# Substitutions in a nanobody designed against a bacterial toxin

Target, a bacterial toxin or one domain of it: MKPFHWNPTKNQQLITQRGLSFDEIVQAIAQGQLLDVIEHPNTEQYSHQKIFIVKIKDYVYLVPFVENESEIFLKTIIPSRKMKKKYLGG

Starting nanobody (VHH): QVQLVESGGGSVQAGGSLRLSCAASGKLSSIYLLGWFRQAPGKEREGVAALATLGGNTYYADSVKGRFTVSLDNAKNTVYLQMNSLKPEDTALYYCAAGLYSLSLRFTAERYNYWGQGTQVTVSA

Computed backbone of the complex, before any changes:
């Protein structure tokens, strides 16, 4: 399994602004809370990005990432009401 | 490229067991879904079992729940399908498949990117 990496400054911003870190995303994935892996819907602006759909507690987050043979690089964490409805029913 | 090679098929009487293996090789680092499908003569290919490579969740078609178990040996890059309490209706060509996306579409064959050649399972009454 490839290691996860991220920008440490972005991680701190997410902790400060949303109370959520990339470490918590990785832990949720390891605990079986990965709901889907999808292609980024905006391929013009975000080509070659995939998105993890992750459940934490009762909410759903989009985690855009890029990857190569050696690593997975997490870009950000976006809470999504739309994806909560789609994957958890509301 | 990813290559998948199934083995372990054969003939068995109803009530018996078989274990299928799927050896995976190539560029496996972006595979997030491993699945088993089957196709009986005159029927469409159907999903049987699937496994998420991150987190290890497993999924089963209703017709095989409680009888089949999918597992992954990461050290050998080998997916297994343990089939117990086999019935004549389990007779089919069984395929291993690997996907880059779409855990929610785990039994939709078109969402898998790589396929093995299949191994035959025949269950006699």
């Amino acid at each position: 399994m490839k290691p996860f990496h991220w920008n440490p400054t972005k991680n701190q911003q997410l902790i400060t602004q949303r109370g959520l870190s990339f470490d918590e995303i990785v832990q949720a994935i390891a605990q079986g809370q990965l709901l889907d892996v999808i292609e980024h819907p905006n391929t013009e602006q975000y080509s070659h990005q995939k998105i993890f759909i992750v459940k934490i507690k009762d909410y759903v987050y989009l985690v855009p990432f890029v990857e190569n043979e050696s690593e997975i690089f997490l870009k950000t964490i976006i809470p999504s009401r739309k994806m909560k409805k789609k994957y958890l029913g509301g | 490229q990813v290559q998948l090679v199934e083995s372990g098929g054969g003939s068995v009487q109803a009530g018996g067991s078989l274990r299928l293996s799927c050896a995976a090789s190539g560029k496996l680092s972006s595979i997030y879904l491993l699945g088993w499908f089957r196709q009986a003569p005159g029927k469409e290919r159907e999903g049987v079992a699937a496994l998420a490579t991150l987190g290890g969740n497993t999924y089963y078609a209703d017709s095989v729940k409680g009888r089949f178990t999918v597992s992954l040996d990461n050290a050998k890059n080998t997916v297994y399908l343990q089939m117990n309490s086999l019935k004549p209706e389990d007779t089919a060509l069984y395929y291993c498949a690997a996907g880059l996306y779409s855990l929610s579409l785990r039994f939709t064959a078109e969402r898998y990117n790589y396929w093995g050649q299949g191994t035959q399972v025949t269950v006699s009454a």

The site centered on target strands carrying hydrophobic Leu35, Val37, Ile38, Phe52 and Phe65 among charged Asp36, Glu39, Lys50 and Glu67, with helical Ile29 and loop residues Met1 and Leu34 alongside. All three complementarity-determining regions (CDRs) of the starting binder reached it. Numbering is sequential along each chain and follows no antibody scheme.

All structures were computed, and every binding outcome is a prediction from the modeled interface, not a measurement.

## Step 1: L33I + G55V + Y101F

L33I + G55V + Y101F seemed to help predicted binding, and the variant became the running best. In CDR2, Gly55 had only grazed the target, whereas Val55 rested against target Ile29 and Leu34. In CDR3, Phe101 kept the tyrosine's contacts with target Ile38, Glu39 and Lys50 and added Val37. CDR1 position 33 made no lasting contact either way. The binder's Ser30 backbone gained a hydrogen bond to target Lys50, while its Asn57 lost one to the target Gly32 backbone. Added hydrophobic contact may explain the gain, but no substitution was isolated.

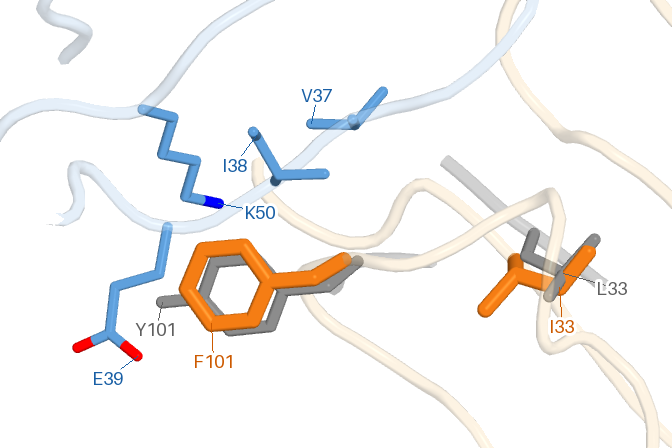
Y101F and L33I (old side chains gray, new ones orange), with target Val37, Ile38, Glu39 and Lys50 in blue. The close-ups each come from a single predicted structure, whose polar contacts are dashed; only those that persist from model to model count as bonds in the text.

## Step 2: S102R

The modeled interface after S102R was much less stable than that of the running best. Ser102 in CDR3 had hydrogen-bonded through its backbone to target Asp36 and the Val37 backbone. Arg102 formed a salt bridge with Asp36 but lost those bonds and approached the like-charged target Lys86. Binder Ser30 also lost its bond to target Glu67. The new ion pair apparently could not offset these costs.

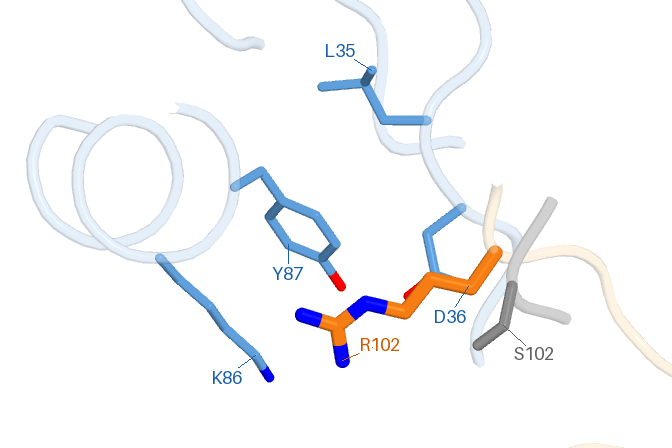
S102R near target Leu35, Asp36, Lys86 and Tyr87, with the old binder superposed on the new pose.

## Step 3: F101E

Predicted engagement of the target by the F101E variant waned sharply, and the binder could not be placed reliably. The substitution removed a ring lying against target Val37, Ile38, Glu39 and Lys50. Despite the nearby lysine, a carboxylate probably suited neither the hydrophobic residues nor Glu39.

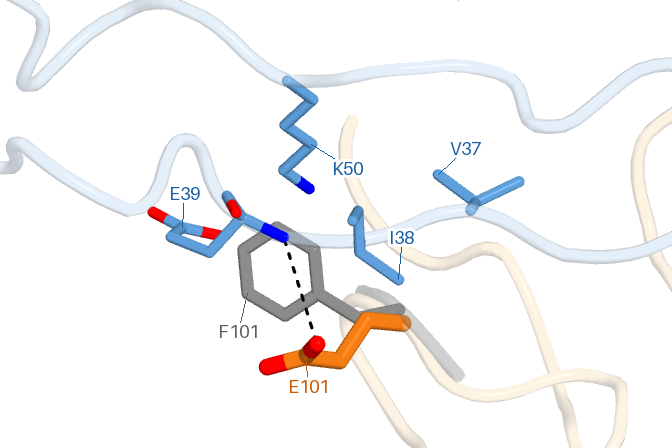
F101E with target Val37, Ile38, Glu39 and Lys50.

## Step 4: S29E + S30Y + L100Q

The expected effect of S29E + S30Y + L100Q on affinity was detrimental. In CDR1, Glu29 replaced a hydrogen bond to target Glu69 with a like-charge approach. Tyr30 contacted target Glu67 and Asn68 and bonded to the Glu69 backbone, but gave up the serine's bonds to Lys50 and Glu67. In CDR3, Gln100 lost the leucine's backbone bond to target Lys50. Any of these could have contributed.

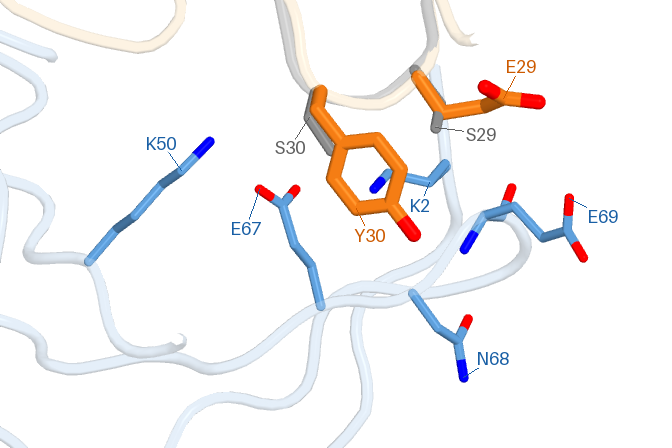
S29E and S30Y with target Lys2, Lys50, Glu67, Asn68 and Glu69.

## Step 5: F101I

Relative to the running best, predicted binding deteriorated with F101I. Ile101 touched the same target residues as the ring, Val37, Ile38, Glu39 and Lys50. Elsewhere, binder Ser30 and Ser102 lost backbone bonds to target Lys50 and Asp36, and binder Leu54 left target Ile29. Shape therefore seemed to matter in addition to hydrophobicity.

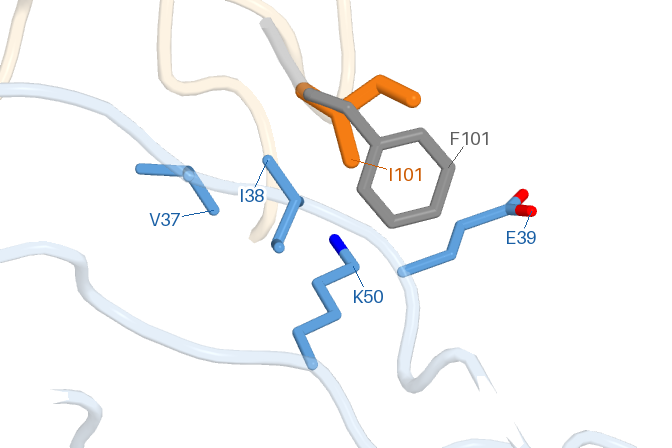
F101I with target Val37, Ile38, Glu39 and Lys50.

## Step 6: Y32F

Y32F seemed to hurt predicted binding severely. The CDR1 ring stayed against target Val37, Phe52, Phe65 and Glu67 and also reached Lys50, but without its hydroxyl it could not hydrogen-bond to Glu67. Binder Ser29 also lost its packing with target Lys2. In this arrangement, the hydroxyl probably served an acid at the edge of a hydrophobic patch.

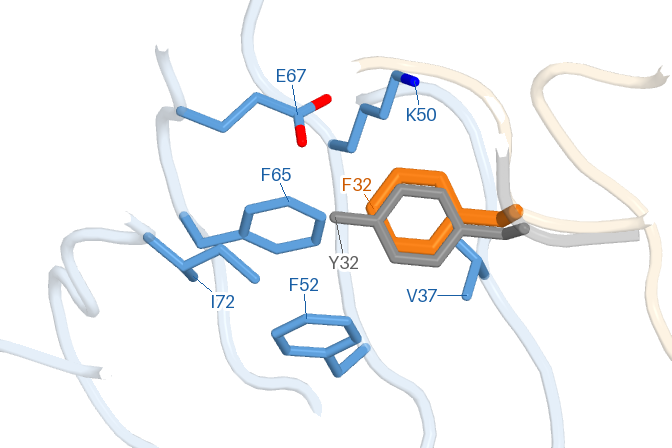
Y32F with target Val37, Lys50, Phe52, Phe65, Glu67 and Ile72.

## Step 7: K27N + L54T + S104K

The interface after K27N + L54T + S104K was predicted to be far less stable, and no dependable complex emerged. Lys27 in CDR1 had only brushed target Glu69. Leu54 in CDR2 had nestled among target Met1, Ile29, Leu34 and Phe52, a hydrophobic group that a short, polar threonine would probably cover poorly. Ser104 in CDR3 had bonded to target Asp36. Their separate effects remained unknown.

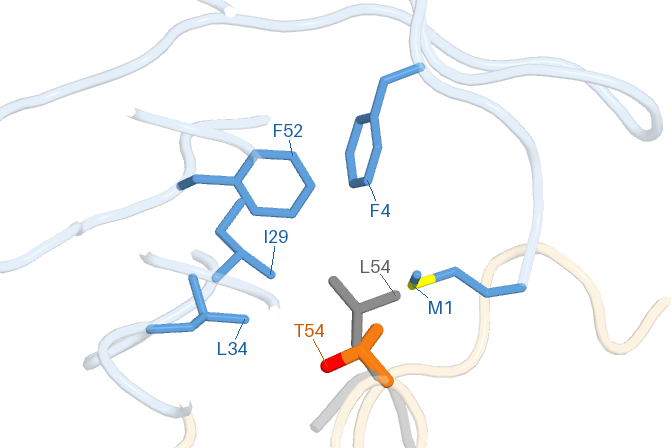
L54T near target Met1, Phe4, Ile29, Leu34 and Phe52, with the variant superposed on the earlier design's pose.

## Step 8: N57T + F101H + S104Y

Modeled engagement by the N57T + F101H + S104Y variant fell steeply. CDR2 position 57 lost a marginal contact with target Gly32. The smaller, more polar His101 retained only target Val37, leaving Ile38, Glu39 and Lys50. Tyr104 lay against target Asp36 and Tyr87 but lacked the serine's hydrogen bond to Asp36. Both CDR3 changes were plausible causes.

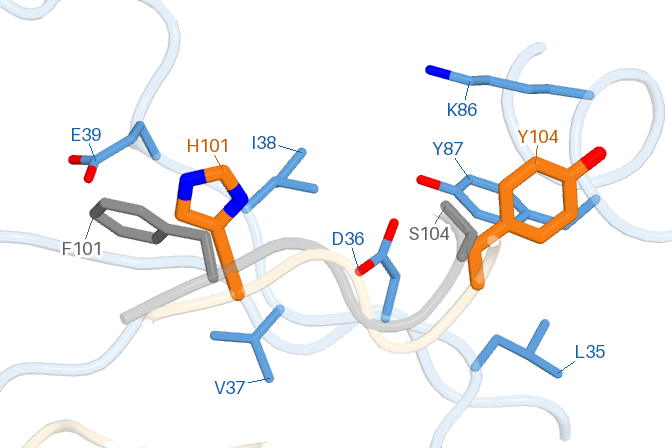
F101H and S104Y with target Leu35 through Glu39, Lys86 and Tyr87.

## Step 9: Y32F + L100S + S104R

The expected effect of Y32F + L100S + S104R on affinity was strongly detrimental, and the binder's placement was uncertain. Previously, Tyr32, the Leu100 backbone and Ser104 had bonded to target Glu67, Lys50 and Asp36, respectively. Y32F had been very costly alone, so this result said little about the other substitutions.

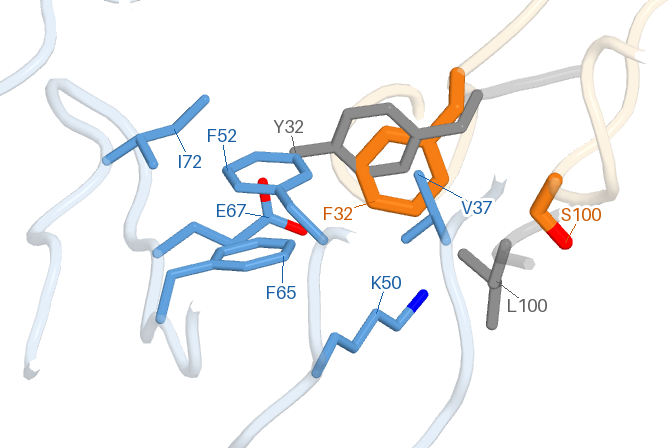
Y32F and L100S with target Val37, Lys50, Phe52, Phe65, Glu67 and Ile72.

## Step 10: Y32K + L100P + S102G

Against the running best, predicted binding deteriorated greatly with Y32K + L100P + S102G, leaving no credible binding arrangement. Lys32 removed the ring from target Val37, Phe52 and Phe65. Proline restricts a backbone and glycine loosens it, so the CDR3 changes may have disturbed a segment that had bonded to target Lys50, Asp36 and Val37.

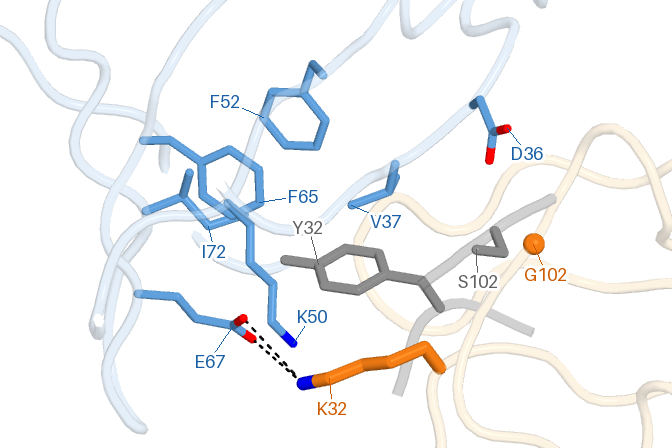
Y32K and S102G with target Asp36, Val37, Lys50, Phe52, Phe65 and Glu67.

## Step 11: F101W

F101W appeared to do great harm to predicted binding, and the complex could not be modeled with confidence. The larger indole may not have fitted where phenylalanine met target Val37, Ile38, Glu39 and Lys50. Together with the isoleucine result, this suggested a narrow preference in size and shape.

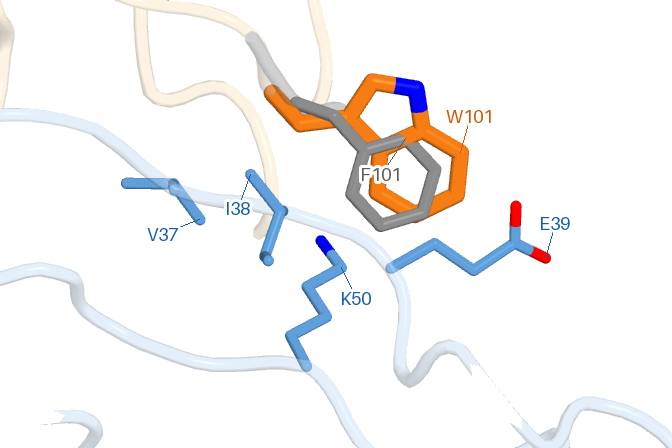
F101W with target Val37, Ile38, Glu39 and Lys50.

## Step 12: S29P

The modeled interface after S29P was plausibly more stable, and the substitution was carried forward. Ser29 had bonded to target Lys2 and Glu69, whereas Pro29 merely skimmed Glu67. The binder also settled differently. Its Ser30 backbone switched from target Lys50 to Glu67, its Ile31 moved onto target Val37 and Lys50, and its Tyr32 left Val37 and Phe65. Proline probably acted by shaping CDR1, since it made so little contact itself.

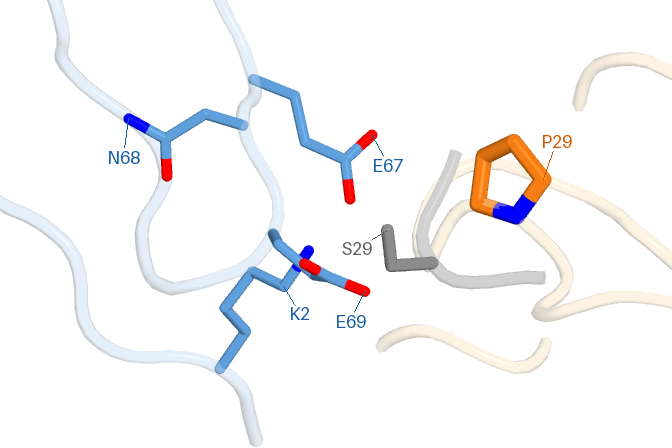
S29P with target Lys2, Glu67, Asn68 and Glu69.

## Step 13: P29S + L100N + L103A

Predicted engagement by the P29S + L100N + L103A variant dropped far below the new running best, with no trustworthy placement. Besides undoing the proline, the changes made Leu100 polar where it had lain along target Glu39 and Lys50, and shortened Leu103, which had packed and paired backbones with target Leu35. Lost nonpolar contact may have compounded the reversion.

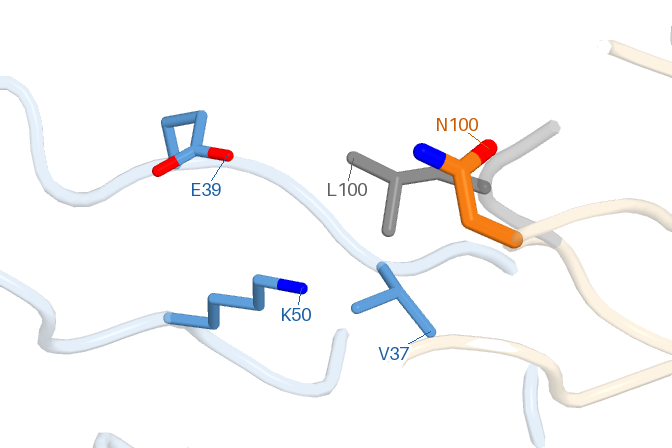
L100N with target Val37, Glu39 and Lys50.

## Step 14: I31F + L103G + R111V

The computed effect of I31F + L103G + R111V on affinity was highly detrimental. Ile31 had covered target Val37, Lys50, Phe52 and Phe65, but Phe31 made no persistent contact. Gly103 traded the leucine's interactions with target Leu35 for a backbone bond to Asp36. In CDR3, Val111 lost the arginine's salt bridge to target Asp36 and its bond to the Val37 backbone. With both loops affected, the loss could not be assigned to one change.

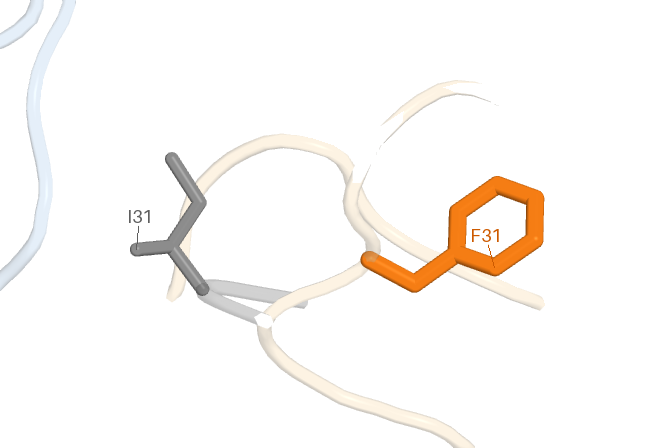
I31F, with the old binder superposed on the new pose and no target residue near enough to draw.

## Step 15: S102N

Relative to the running best, S102N weakened predicted binding. Ser102 now sat only loosely beside target Leu35 and Asp36, and Asn102 gained a hydrogen bond to Asp36. However, binder Arg111 lost its bond to the target Val37 backbone, and binder Leu54 left target Met1. As with arginine, a larger side chain seemed to reach Asp36 at the expense of other contacts.

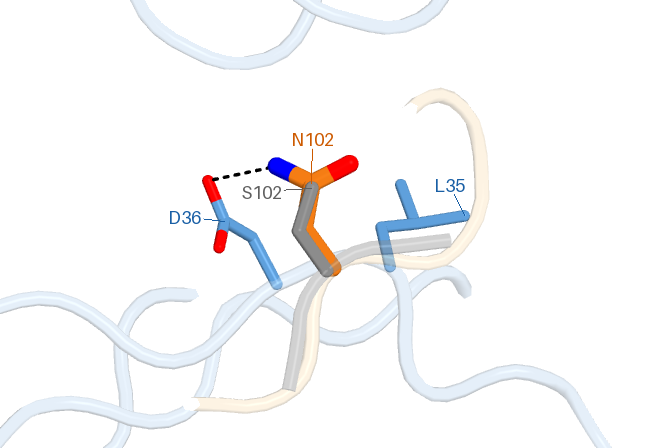
S102N with target Leu35 and Asp36.

## Step 16: P29V

P29V seemed to hurt predicted binding considerably. Val29 made more direct contact than proline, with a backbone bond to target Lys2 and packing against Glu69. Yet the binder moved back toward its earlier arrangement: Ser30 returned its backbone bond to target Lys50, and Tyr32 displaced Ile31 from target Val37. This supported the inference that proline helped through backbone geometry.

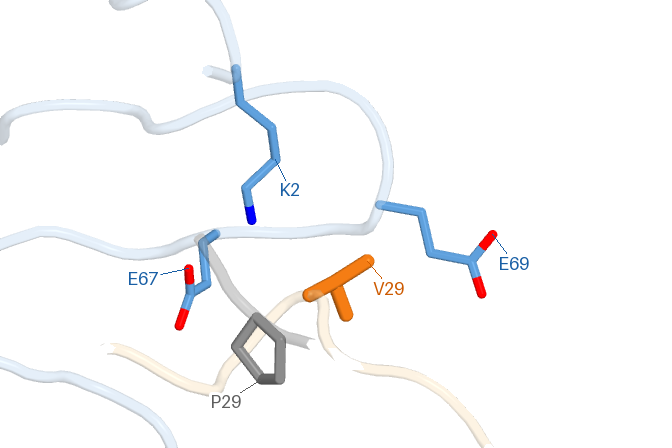
P29V with target Lys2, Glu67 and Glu69.

## Step 17: F101I

The interface after F101I, now made alongside Pro29, was predicted to be much less stable. In this arrangement Phe101 lay across target Leu34, Asp36 and Val37. Ile101 preserved the backbone pairing with Val37, but its packing shrank to Leu34. The flat ring evidently covered the strand better than a branched side chain.

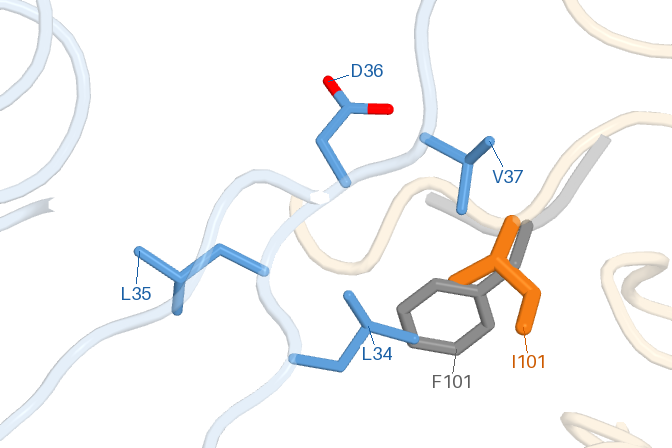
F101I with target Leu34, Leu35, Asp36 and Val37.

## Step 18: I31Y

Predicted engagement of the target by the I31Y variant intensified, and the substitution was retained. Tyr31 kept the isoleucine's contacts with target Val37, Lys50 and Phe65 and exchanged Phe52 for Glu67. Binder Ser102 also gained a hydrogen bond to target Asp36. A ring with a polar tip may suit this boundary between hydrophobic and charged surface. Phe31 had been tried only with other changes, so the hydroxyl's role remained unresolved.

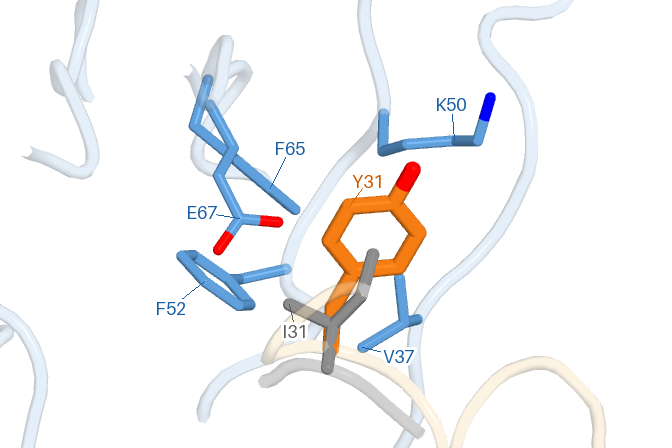
I31Y with target Val37, Lys50, Phe52, Phe65 and Glu67.

## Final design and preferences of the target

The best design overall combined S29P + I31Y + L33I + G55V + Y101F. Its interface was modeled with confidence, and its predicted binding far exceeded that of the start.

Final nanobody: QVQLVESGGGSVQAGGSLRLSCAASGKLPSYYILGWFRQAPGKEREGVAALATLVGNTYYADSVKGRFTVSLDNAKNTVYLQMNSLKPEDTALYYCAAGLFSLSLRFTAERYNYWGQGTQVTVSA

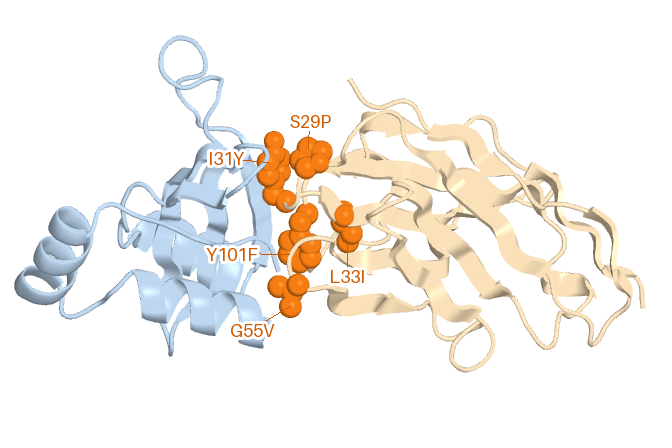
The whole final complex, with the target pale blue, the binder pale orange and side chains differing from the start as orange spheres.

The predictions favored a CDR3 running along target Leu34 through Glu39. Binder Phe101 and Leu103 paired backbones with target Val37 and Leu35 while covering the strand with nonpolar side chains, and binder Leu100 spanned target Val37 through Glu39 and Lys50. Target Asp36 was met by the small, polar Ser102 and the positive Arg111.

In CDR1, the models favored Pro29, apparently for loop shape, Ser30 for hydrogen bonds to target Glu67, and Tyr31 over target Val37, Lys50 and Phe65. In CDR2, hydrophobic Leu54 and Val55 covered target Met1, Phe4, Ile29, Ala30 and Phe52. Binder positions 30, 54, 55, 100, 103 and 111 were never changed alone, so their preferences were less certain.

The predictions disfavored glutamate, isoleucine or tryptophan at binder position 101, larger side chains at 102, and serine or valine in place of Pro29. Removing the Tyr32 hydroxyl was also costly, although this was tested only before CDR1 rearranged. A new salt bridge or hydrogen bond was not favored when it came at the cost of established contacts.